Substitutions in a minibinder against a DUF4157 domain protein

The target is a DUF4157 domain-containing protein from a Chloroflexota bacterium: MPARIEEPKLRDALDVLRNAGLRGGELAALLDARATRVRISARVVGGFTLNFINTIFLQPLAHNADDFEFRRWVTLLAHEACHIEQRYWVDSVEQEIRAYQAQCRVADELGIDLGAFRDAFAKLNPDSAQDQQTGQTAMLSMFFGQPAAVVYASLPLSQPRGLRAILPGVREIIAVVRAGTQARK

The starting binder is: MSKEEVKEKLLELFIEVIEAESEGKKEEKKEEFVEYLEKNLTDYDEQVKFIELLLKLVKKLKKYSKNKEYYKAVENFLYKILFYIYIIND

Co-folded model of the target and the binder:
């Protein structure tokens, strides 16, 4: 089943991704196999993926975008497609490092240089807590002063554990909300 | 269905997301939560108020908890929903 895309420029981007190389082809095939919705929103800077509703939003591409800007935009699609590939409880720094590494691989396949992004992420070990911290620091530096930096600062380094430790608190939230609902009846 | 009944069901779905044993089951329950929210609590301001109420309570619990990491994860799930409903609201 093909990816669900209404925008012609996004179809062009998916076609370029599909033909980029091994990694680009894998990610494009994933989006097609999942019938992922891919949309543009002016409210998005870079990209935003909600994997549990199988949806990617990308920032708009300027209508005067050159070839480099278009190919860079294709690598943003690759980054977000990696999040569709991922099936974790919440986003983490580890997952962002892996998504940036996929983006760098596709950039190589497309023959473009992501510069500082490649330097920051390509050689990190996403399973290393130290490298997760290094990656987070790089994200905060690169996106300093932007909303993305606030998001990256809030991410756990890896998937959290200890559900039992929070369950009493979550049940307390439920009780408070239920008490408020019953009082209004 | 009344708004109170809708919010009670949303609360049940929220619990199911938290309690799900596997990542695959969590993904299914998160999808159910968002779909139910979109279909049944259709007013944007009501959606925001409900998610912000959950966030306010989670933030209080996180502040006094020794397991801040997991409460941070719950918070991040709710922030993703807030941003999603913002994106799709015209």
């Amino acid at each position: 089943m093909p990816a669900r895309i209404e925008e012609p420029k996004l179809r062009d981007a998916l076609d370029v991704l599909r033909n980029a190389g091994l990694r680009g082809g894998e990610l494009a095939a994933l989006l097609d196999a999942r019938a992922t919705r891919v949309r543009i929103s002016a409210r998005v800077v870079g990209g935003f993926t909600l994997n549990f509703i199988n949806t990617i939003f990308l920032q708009p591409l300027a209508h005067n975008a050159d070839d480099f800007e278009f190919r860079r935009w294709v690598t943003l699609l690759a980054h977000e497609a990696c999040h569709i590939e991922q099936r974790y409880w919440v986003d983490s720094v580890e997952q962002e490092i892996r998504a940036y590494q996929a983006q760098c691989r596709v950039a190589d396949e497309l023959g473009i240089d992501l510069g500082a992004f490649r330097d920051a992420f390509a050689k990190l070990n996403p399973d290393s807590a130290q490298d997760q911290q290094t990656g987070q620091t790089a994200m905060l530096s690169m996106f300093f002063g932007q909303p993305a930096a606030v998001v990256y600062a809030s991410l756990p380094l890896s998937q959290p554990r200890g559900l039992r430790a929070i369950l009493p608190g979550v049940r307390e939230i439920i009780a408070v909300v239920r008490a408020g609902t019953q009082a209004r009846k | 269905m009344s708004k109170e009944e809708v919010k009670e069901k949303l609360l049940e779905l929220f619990i199911e997301v938290i309690e799900a044993e596997s990542e695959g089951k969590k993904e299914e329950k998160k999808e159910e939560f968002v779909e139910y929210l979109e279909k049944n609590l259709t007013d944007y301001d009501e959606q925001v108020k409900f998610i912000e109420l959950l966030l306010k309570l989670v933030k209080k619990l996180k502040k006094y908890s020794k397991n801040k990491e997991y409460y941070k994860a719950v918070e991040n799930f709710l922030y993703k929903i807030l941003f999603y409903i913002y994106i799709i609201n015209d």

All structures and binding effects here are computed rather than measured, and could be mistaken.

The first design changes binder valine 58 to arginine and tyrosine 86 to phenylalanine. Val58 grazes the target's Ile173, while Tyr86 rests against the target's Arg43 and hydrogen-bonds to it through its own backbone. Is this variant predicted to bind better, worse or the same as the start? Far worse. Phe86 keeps those contacts, but Arg58 finds no steady partner and the binder shifts position. A long, charged side chain may fit poorly beside this nonpolar surface, though neither substitution is tested alone.

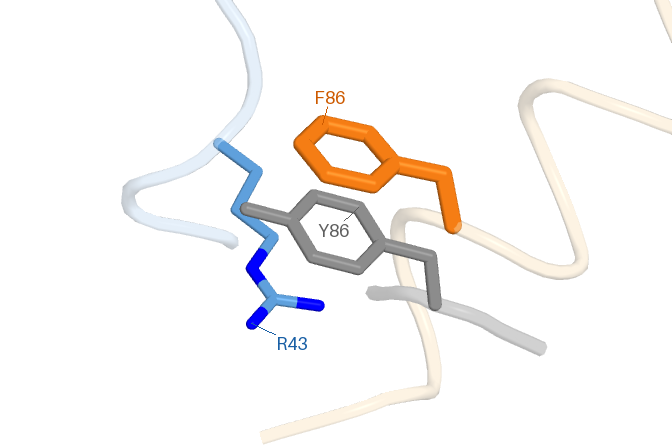
Tyrosine 86 to phenylalanine beside the target's Arg43, with the old side chain gray, the new one orange and target residues blue. Dashes in these pictures mark polar contacts in a single prediction; the description keeps to bonds found in a majority of the models.

Do lysine 30 to methionine and tyrosine 86 to phenylalanine, where Lys30 lies against the target's Phe52 and Trp89 and hydrogen-bonds to the Trp89 backbone, make the starting design a weaker binder? Yes, it is predicted to be weaker. Phe86 again preserves its contacts. Methionine touches both rings but has no amino group to donate the hydrogen bond, and binder Glu23 also leaves Trp89. That loosening may contribute.

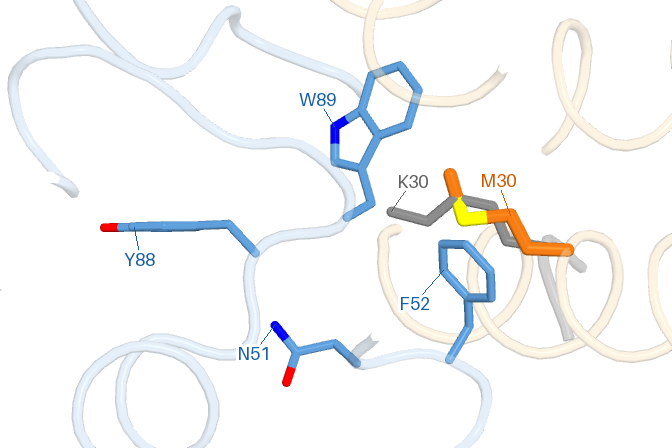
Lysine 30 to methionine near the target's Phe52 and Trp89.

Leucine 57 to phenylalanine and isoleucine 87 to methionine alter separate nonpolar patches of the starting design. Leu57 meets the target's Ile173 and Val176, and Ile87 its Val44, Phe48 and Phe57. Are they tolerated without loss of predicted affinity? No, the loss is large. The complex cannot be modelled with confidence, so there are no new contacts to interpret. One or both sites may depend on side-chain shape as well as hydrophobicity.

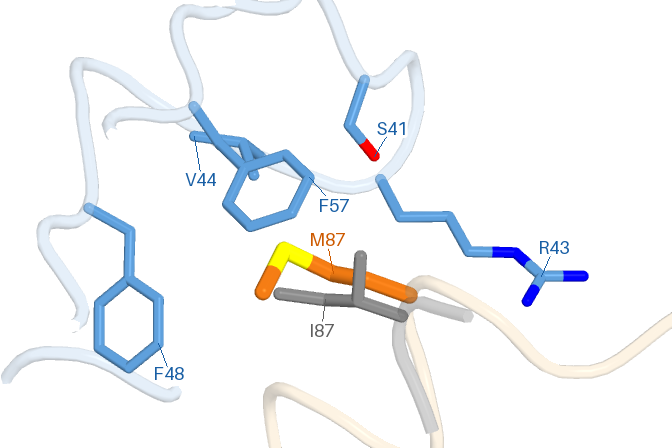
Isoleucine 87 to methionine among the target's Val44, Phe48 and Phe57.

In the starting design, Tyr70 lies across the target's Trp89, Gly162, Leu163 and Ile166. How does tyrosine 70 to aspartate affect recognition? Predicted recognition improves, and this becomes the best design so far. Asp70 keeps contact with Leu163 and Ile166, while binder Phe14 gains the target's Val170 and binder Ile18 its Leu163 and Leu167. The benefit may come from the binder's first helix settling against this nonpolar surface.

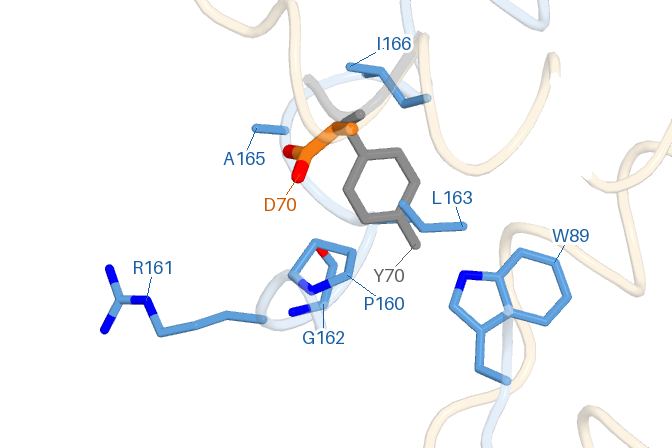
Tyrosine 70 to aspartate near the target's Trp89, Gly162, Leu163 and Ile166.

The next design adds glutamate 21 to threonine and lysine 30 to asparagine. Glu21 forms a salt bridge with the target's Arg164, and Lys30 still engages its Phe52 and Trp89. True or false: predicted binding falls below that of the best design so far. True, it is expected to bind less well. Thr21 touches the target's Trp89 and Leu163 but gives up the salt bridge, and the shorter Asn30 keeps its packing without the hydrogen bond to the Trp89 backbone. The new contacts may be too little compensation.

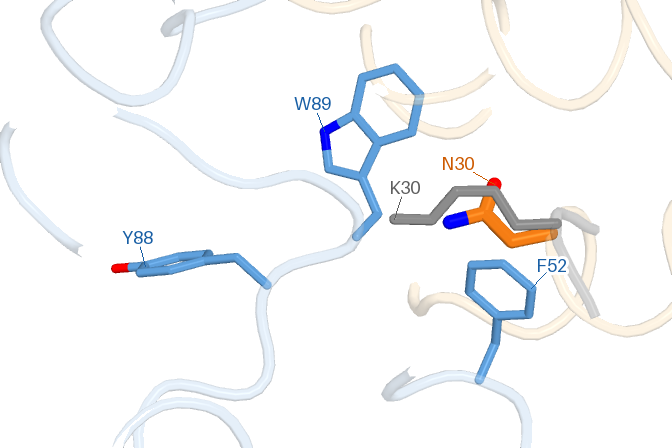
Lysine 30 to asparagine near the target's Phe52 and Trp89.

Binder Glu27, in a loop, touches the target's Phe52, and Phe83, in the fourth helix, its Phe48. With glutamate 27 to glutamine and phenylalanine 83 to tyrosine, is predicted binding better, worse or the same as for the best design so far? Better, and both are carried forward. Gln27 hydrogen-bonds to the target's Asn51 and Arg87 backbone and adds contact with its Tyr88. Tyr83 stays on Phe48 and hydrogen-bonds to the target's Arg43 backbone. Each supplies a hydrogen-bond donor with little change of shape, so either could account for the gain.

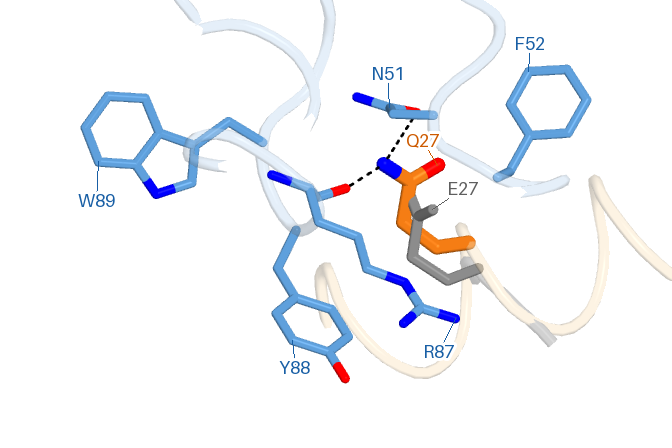
Glutamate 27 to glutamine near the target's Asn51, Phe52, Arg87 and Tyr88.

Binder Gly24 only brushes the target's Tyr88, while Leu61 sits on its Gly169 and Ile173. Do glycine 24 to asparagine and leucine 61 to isoleucine weaken the best design so far? No, predicted binding is essentially unchanged, and neither is kept. Asn24 makes no lasting contact, and Ile61 covers the same residues as leucine. This patch appears to accept either branched nonpolar shape.

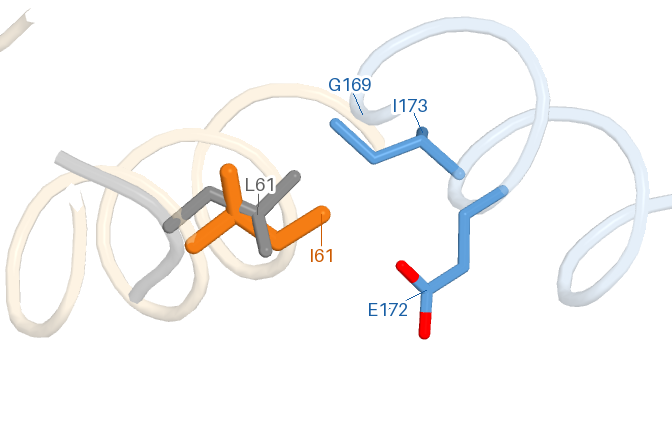
Leucine 61 to isoleucine beside the target's Gly169 and Ile173.

Binder Lys80 lies along the target's Phe48 and Leu50, hydrogen-bonds to its Thr49 backbone and pairs with its Asp91. Is lysine 80 to arginine tolerated? Yes, with predicted affinity about unchanged, so lysine stays. Arg80 preserves these interactions, reaches the target's Val151 and adds a salt bridge to its Glu96. The additions bring no evident benefit, perhaps because either long, positive side chain already meets the site's needs.

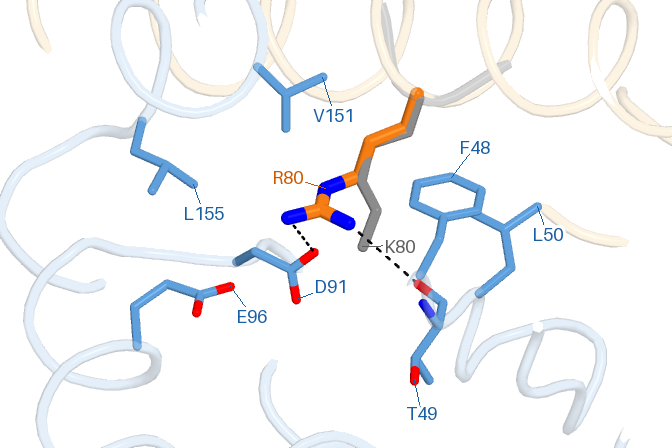
Lysine 80 to arginine near the target's Phe48, Thr49, Asp91 and Glu96.

Binder Glu21 still pairs with the target's Arg164, and Val34, in the second helix, touches its Phe52. What do glutamate 21 to isoleucine and valine 34 to leucine do to recognition? It is predicted to improve, making this the best design so far. Ile21 packs against the target's Leu163, and the longer Leu34 reaches its Ile53 as well as Phe52. Binder Asp70 also gains a hydrogen bond to the target's Gly162 backbone. Better nonpolar packing is a plausible cause, though the credit cannot be divided. The salt bridge is lost here too, so its loss with threonine need not explain that earlier decline.

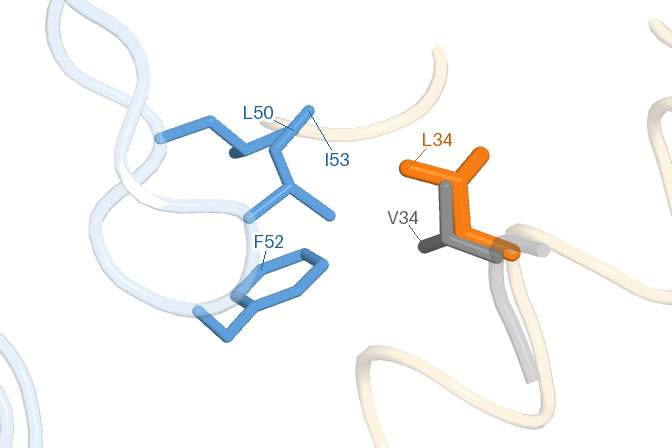
Valine 34 to leucine near the target's Leu50, Phe52 and Ile53.

Another design combines leucine 11 to tryptophan with aspartate 90 to tyrosine. Leu11 rests on the target's Ile174 and Val177, and the terminal Asp90 skims its Arg43. True or false: the binder is predicted to bind less well than the best design so far. True, and by a wide margin. Trp11 retains only Ile174, while Tyr90 remains marginal. Farther away, binder Lys30 and Glu31 lose the target's Phe52 and Ile53. The likelier culprit is tryptophan, whose bulk may disturb how the helices sit.

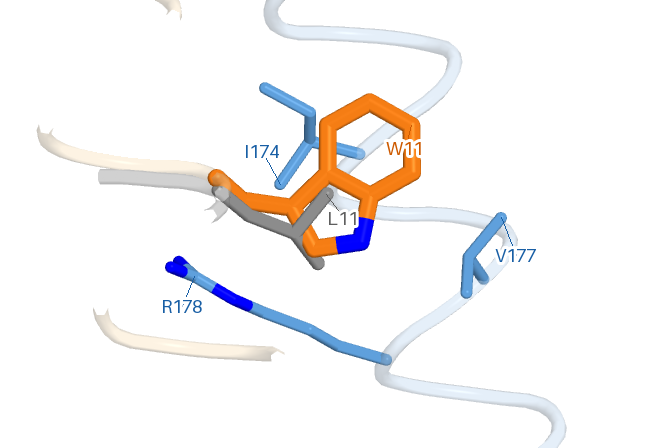
Leucine 11 to tryptophan near the target's Ile174, Val177 and Arg178.

Binder Ser22 touches the target's Leu163 and Arg164, while Lys26 now has no steady partner. Are serine 22 to valine and lysine 26 to alanine predicted to leave binding better, worse or the same as in the best design so far? About the same, and they are not retained. Val22 meets the same residues as serine, and Ala26 touches the target's Trp89. These small nonpolar contacts seem to add little.

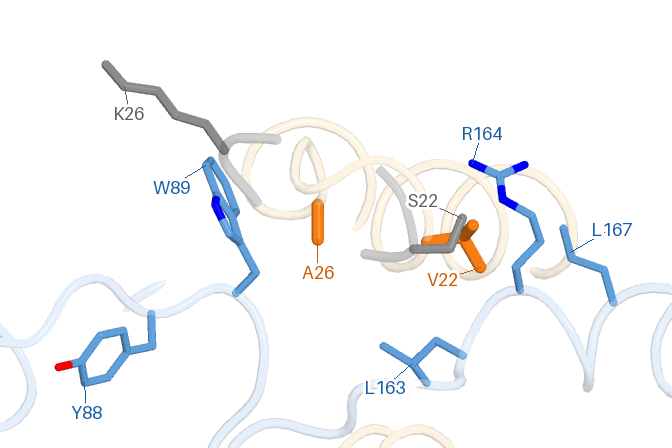
Serine 22 to valine and lysine 26 to alanine near the target's Trp89, Leu163 and Arg164.

Binder Asp70 now nestles against the target's loop around Pro160, hydrogen-bonding to the backbone of Arg161 and Gly162, and Tyr86 touches the target's Arg43 and Pro147. Do aspartate 70 to phenylalanine and tyrosine 86 to tryptophan make a weaker binder? No, predicted binding holds about level, and the best design so far stands. Trp86 keeps tyrosine's contacts. Phe70 moves to the target's Ile166, Gly169, Val170 and Ile173, while binder Glu8 loses its salt bridge to the target's Arg178. New nonpolar packing may offset the lost polar contacts, so position 70 does not simply reject rings.

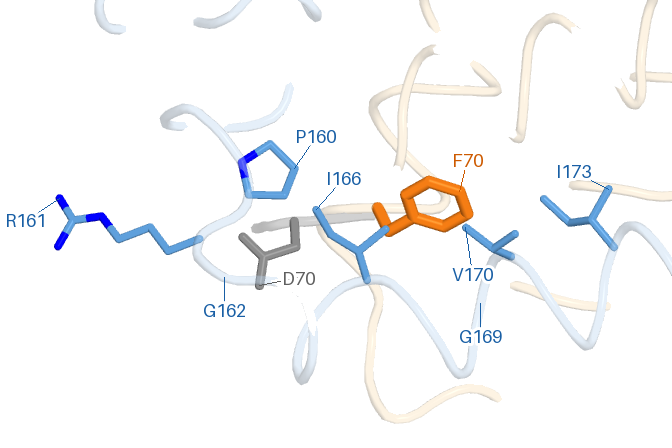
Aspartate 70 to phenylalanine near the target's Arg161, Gly162, Ile166 and Val170.

Glutamate 19 to isoleucine is next paired with aspartate 70 to phenylalanine. Glu19 touches the target's Leu167 and forms a salt bridge with its Arg171, and Asp70 holds the target's Pro160 loop. Is the pair tolerated? Yes, predicted affinity is much the same, and neither is adopted. Ile19 merely grazes the target's Val170, while Phe70 again settles by its Ile166. Binder Ile15 and Ile18 gain the target's Val177 and Ile173, which may make up for the missing salt bridge.

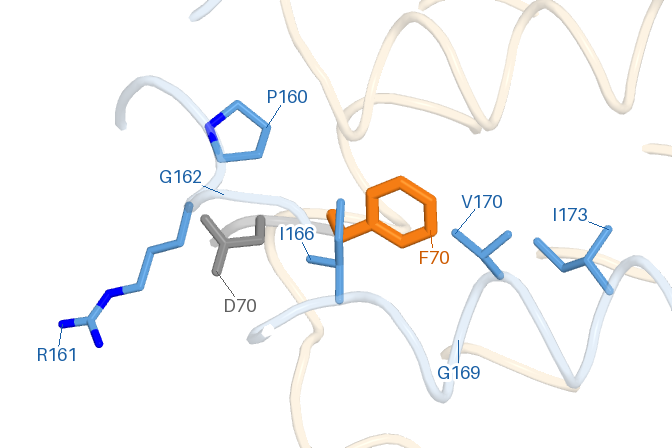
Aspartate 70 to phenylalanine beside the target's Pro160, Ile166, Gly169 and Val170.

How is recognition affected by glutamate 8 to aspartate together with aspartate 70 to phenylalanine, given that Glu8 pairs with the target's Arg178 and Asp70 bonds to its Pro160 loop? Predicted recognition looks essentially the same, so the best design so far remains. The shorter Asp8 pairs with the target's Arg184 instead, and Phe70 lies on its Trp89, Ile166, Gly169 and Val170. With several arginines along this stretch, an acidic side chain seems able to change partners.

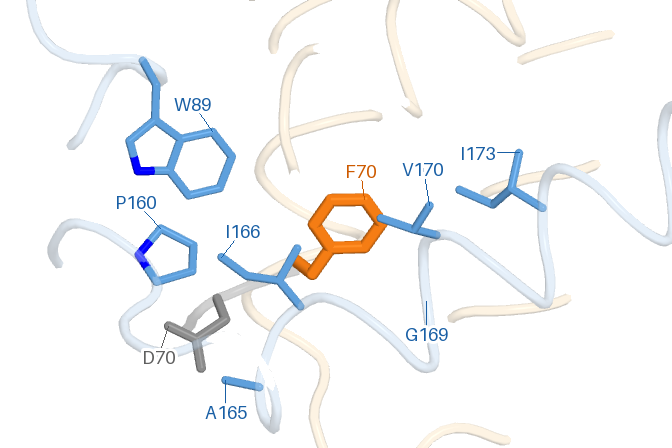
Aspartate 70 to phenylalanine near the target's Trp89, Ile166, Gly169 and Val170.

Tyrosine 86 to tryptophan is also tried alone, replacing the ring that rests on the target's Arg43 and Pro147. True or false: the binder no longer binds as well as the best design so far. False; it is predicted to bind about as well, and tyrosine stays. Trp86 makes the same contacts, including the hydrogen bond to Arg43. That bond uses the binder's backbone, which probably explains why it survives each change of ring.

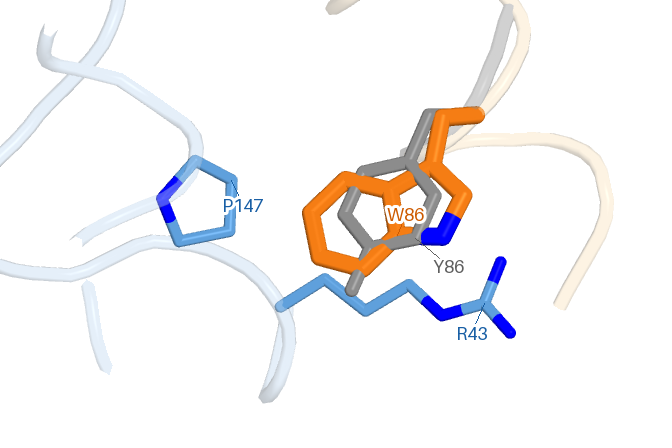
Tyrosine 86 to tryptophan beside the target's Arg43 and Pro147.

By now binder Lys30 touches only the target's Phe52, and Val74 lightly brushes its Leu163 and Ile166. With lysine 30 to arginine and valine 74 to isoleucine, is predicted binding better, worse or the same as for the best design so far? About the same, and neither is kept. Arg30 stays on Phe52, and Ile74 makes firmer contact with Leu163. Both preserve the original chemistry, which may be why so little changes.

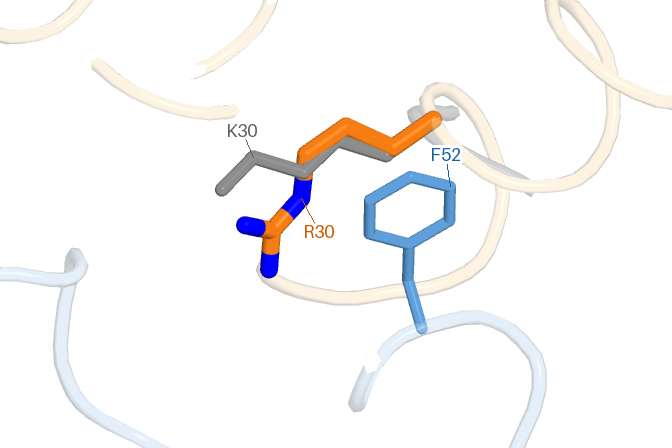
Lysine 30 to arginine beside the target's Phe52.

The best design overall carries glutamate 21 to isoleucine, glutamate 27 to glutamine, valine 34 to leucine, tyrosine 70 to aspartate and phenylalanine 83 to tyrosine. It is predicted to bind far better than the start, with a confidently modelled interface, although Gln27's contacts do not persist in this model.

Its sequence is: MSKEEVKEKLLELFIEVIEAISEGKKQEKKEEFLEYLEKNLTDYDEQVKFIELLLKLVKKLKKYSKNKEDYKAVENFLYKILYYIYIIND

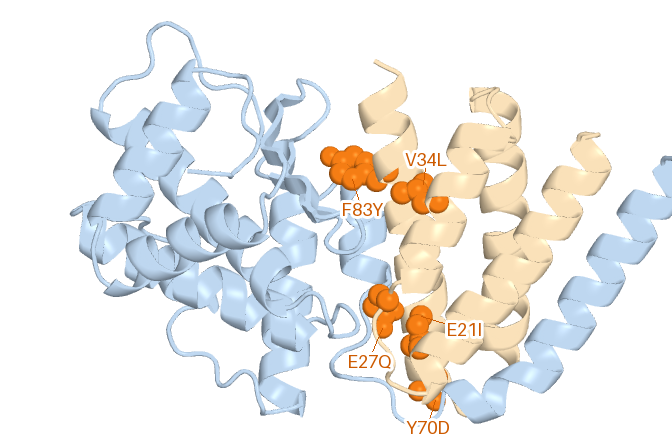
The final complex, with the target pale blue, the binder pale orange and side chains that differ from the start as orange spheres.

The predictions favor well-fitted nonpolar side chains on two target surfaces. Binder Leu11, Ile15, Ile18, Ile21, Leu57 and Leu61 cover the target's helical stretch from Leu163 to Val177. Binder Leu34, Phe77, Tyr83, Tyr84 and Ile87 cover the patch formed by the target's Phe48, Phe52, Ile53 and Phe57.

Around these surfaces, the models favor a long, positive side chain at binder position 80 facing the target's Asp91, and a tyrosine at 83 that can reach the target's Arg43 backbone. Position 70 does better with aspartate than tyrosine, though phenylalanine keeps pace in later combinations by packing differently. Position 86 accepts tyrosine or tryptophan, and the first helix's salt bridges appear replaceable.

The predictions argue against tryptophan at binder position 11, arginine at 58, phenylalanine at 57 with methionine at 87, and methionine or asparagine in place of the positive residue at 30. Each warning comes from a paired change, so no single substitution can be firmly blamed.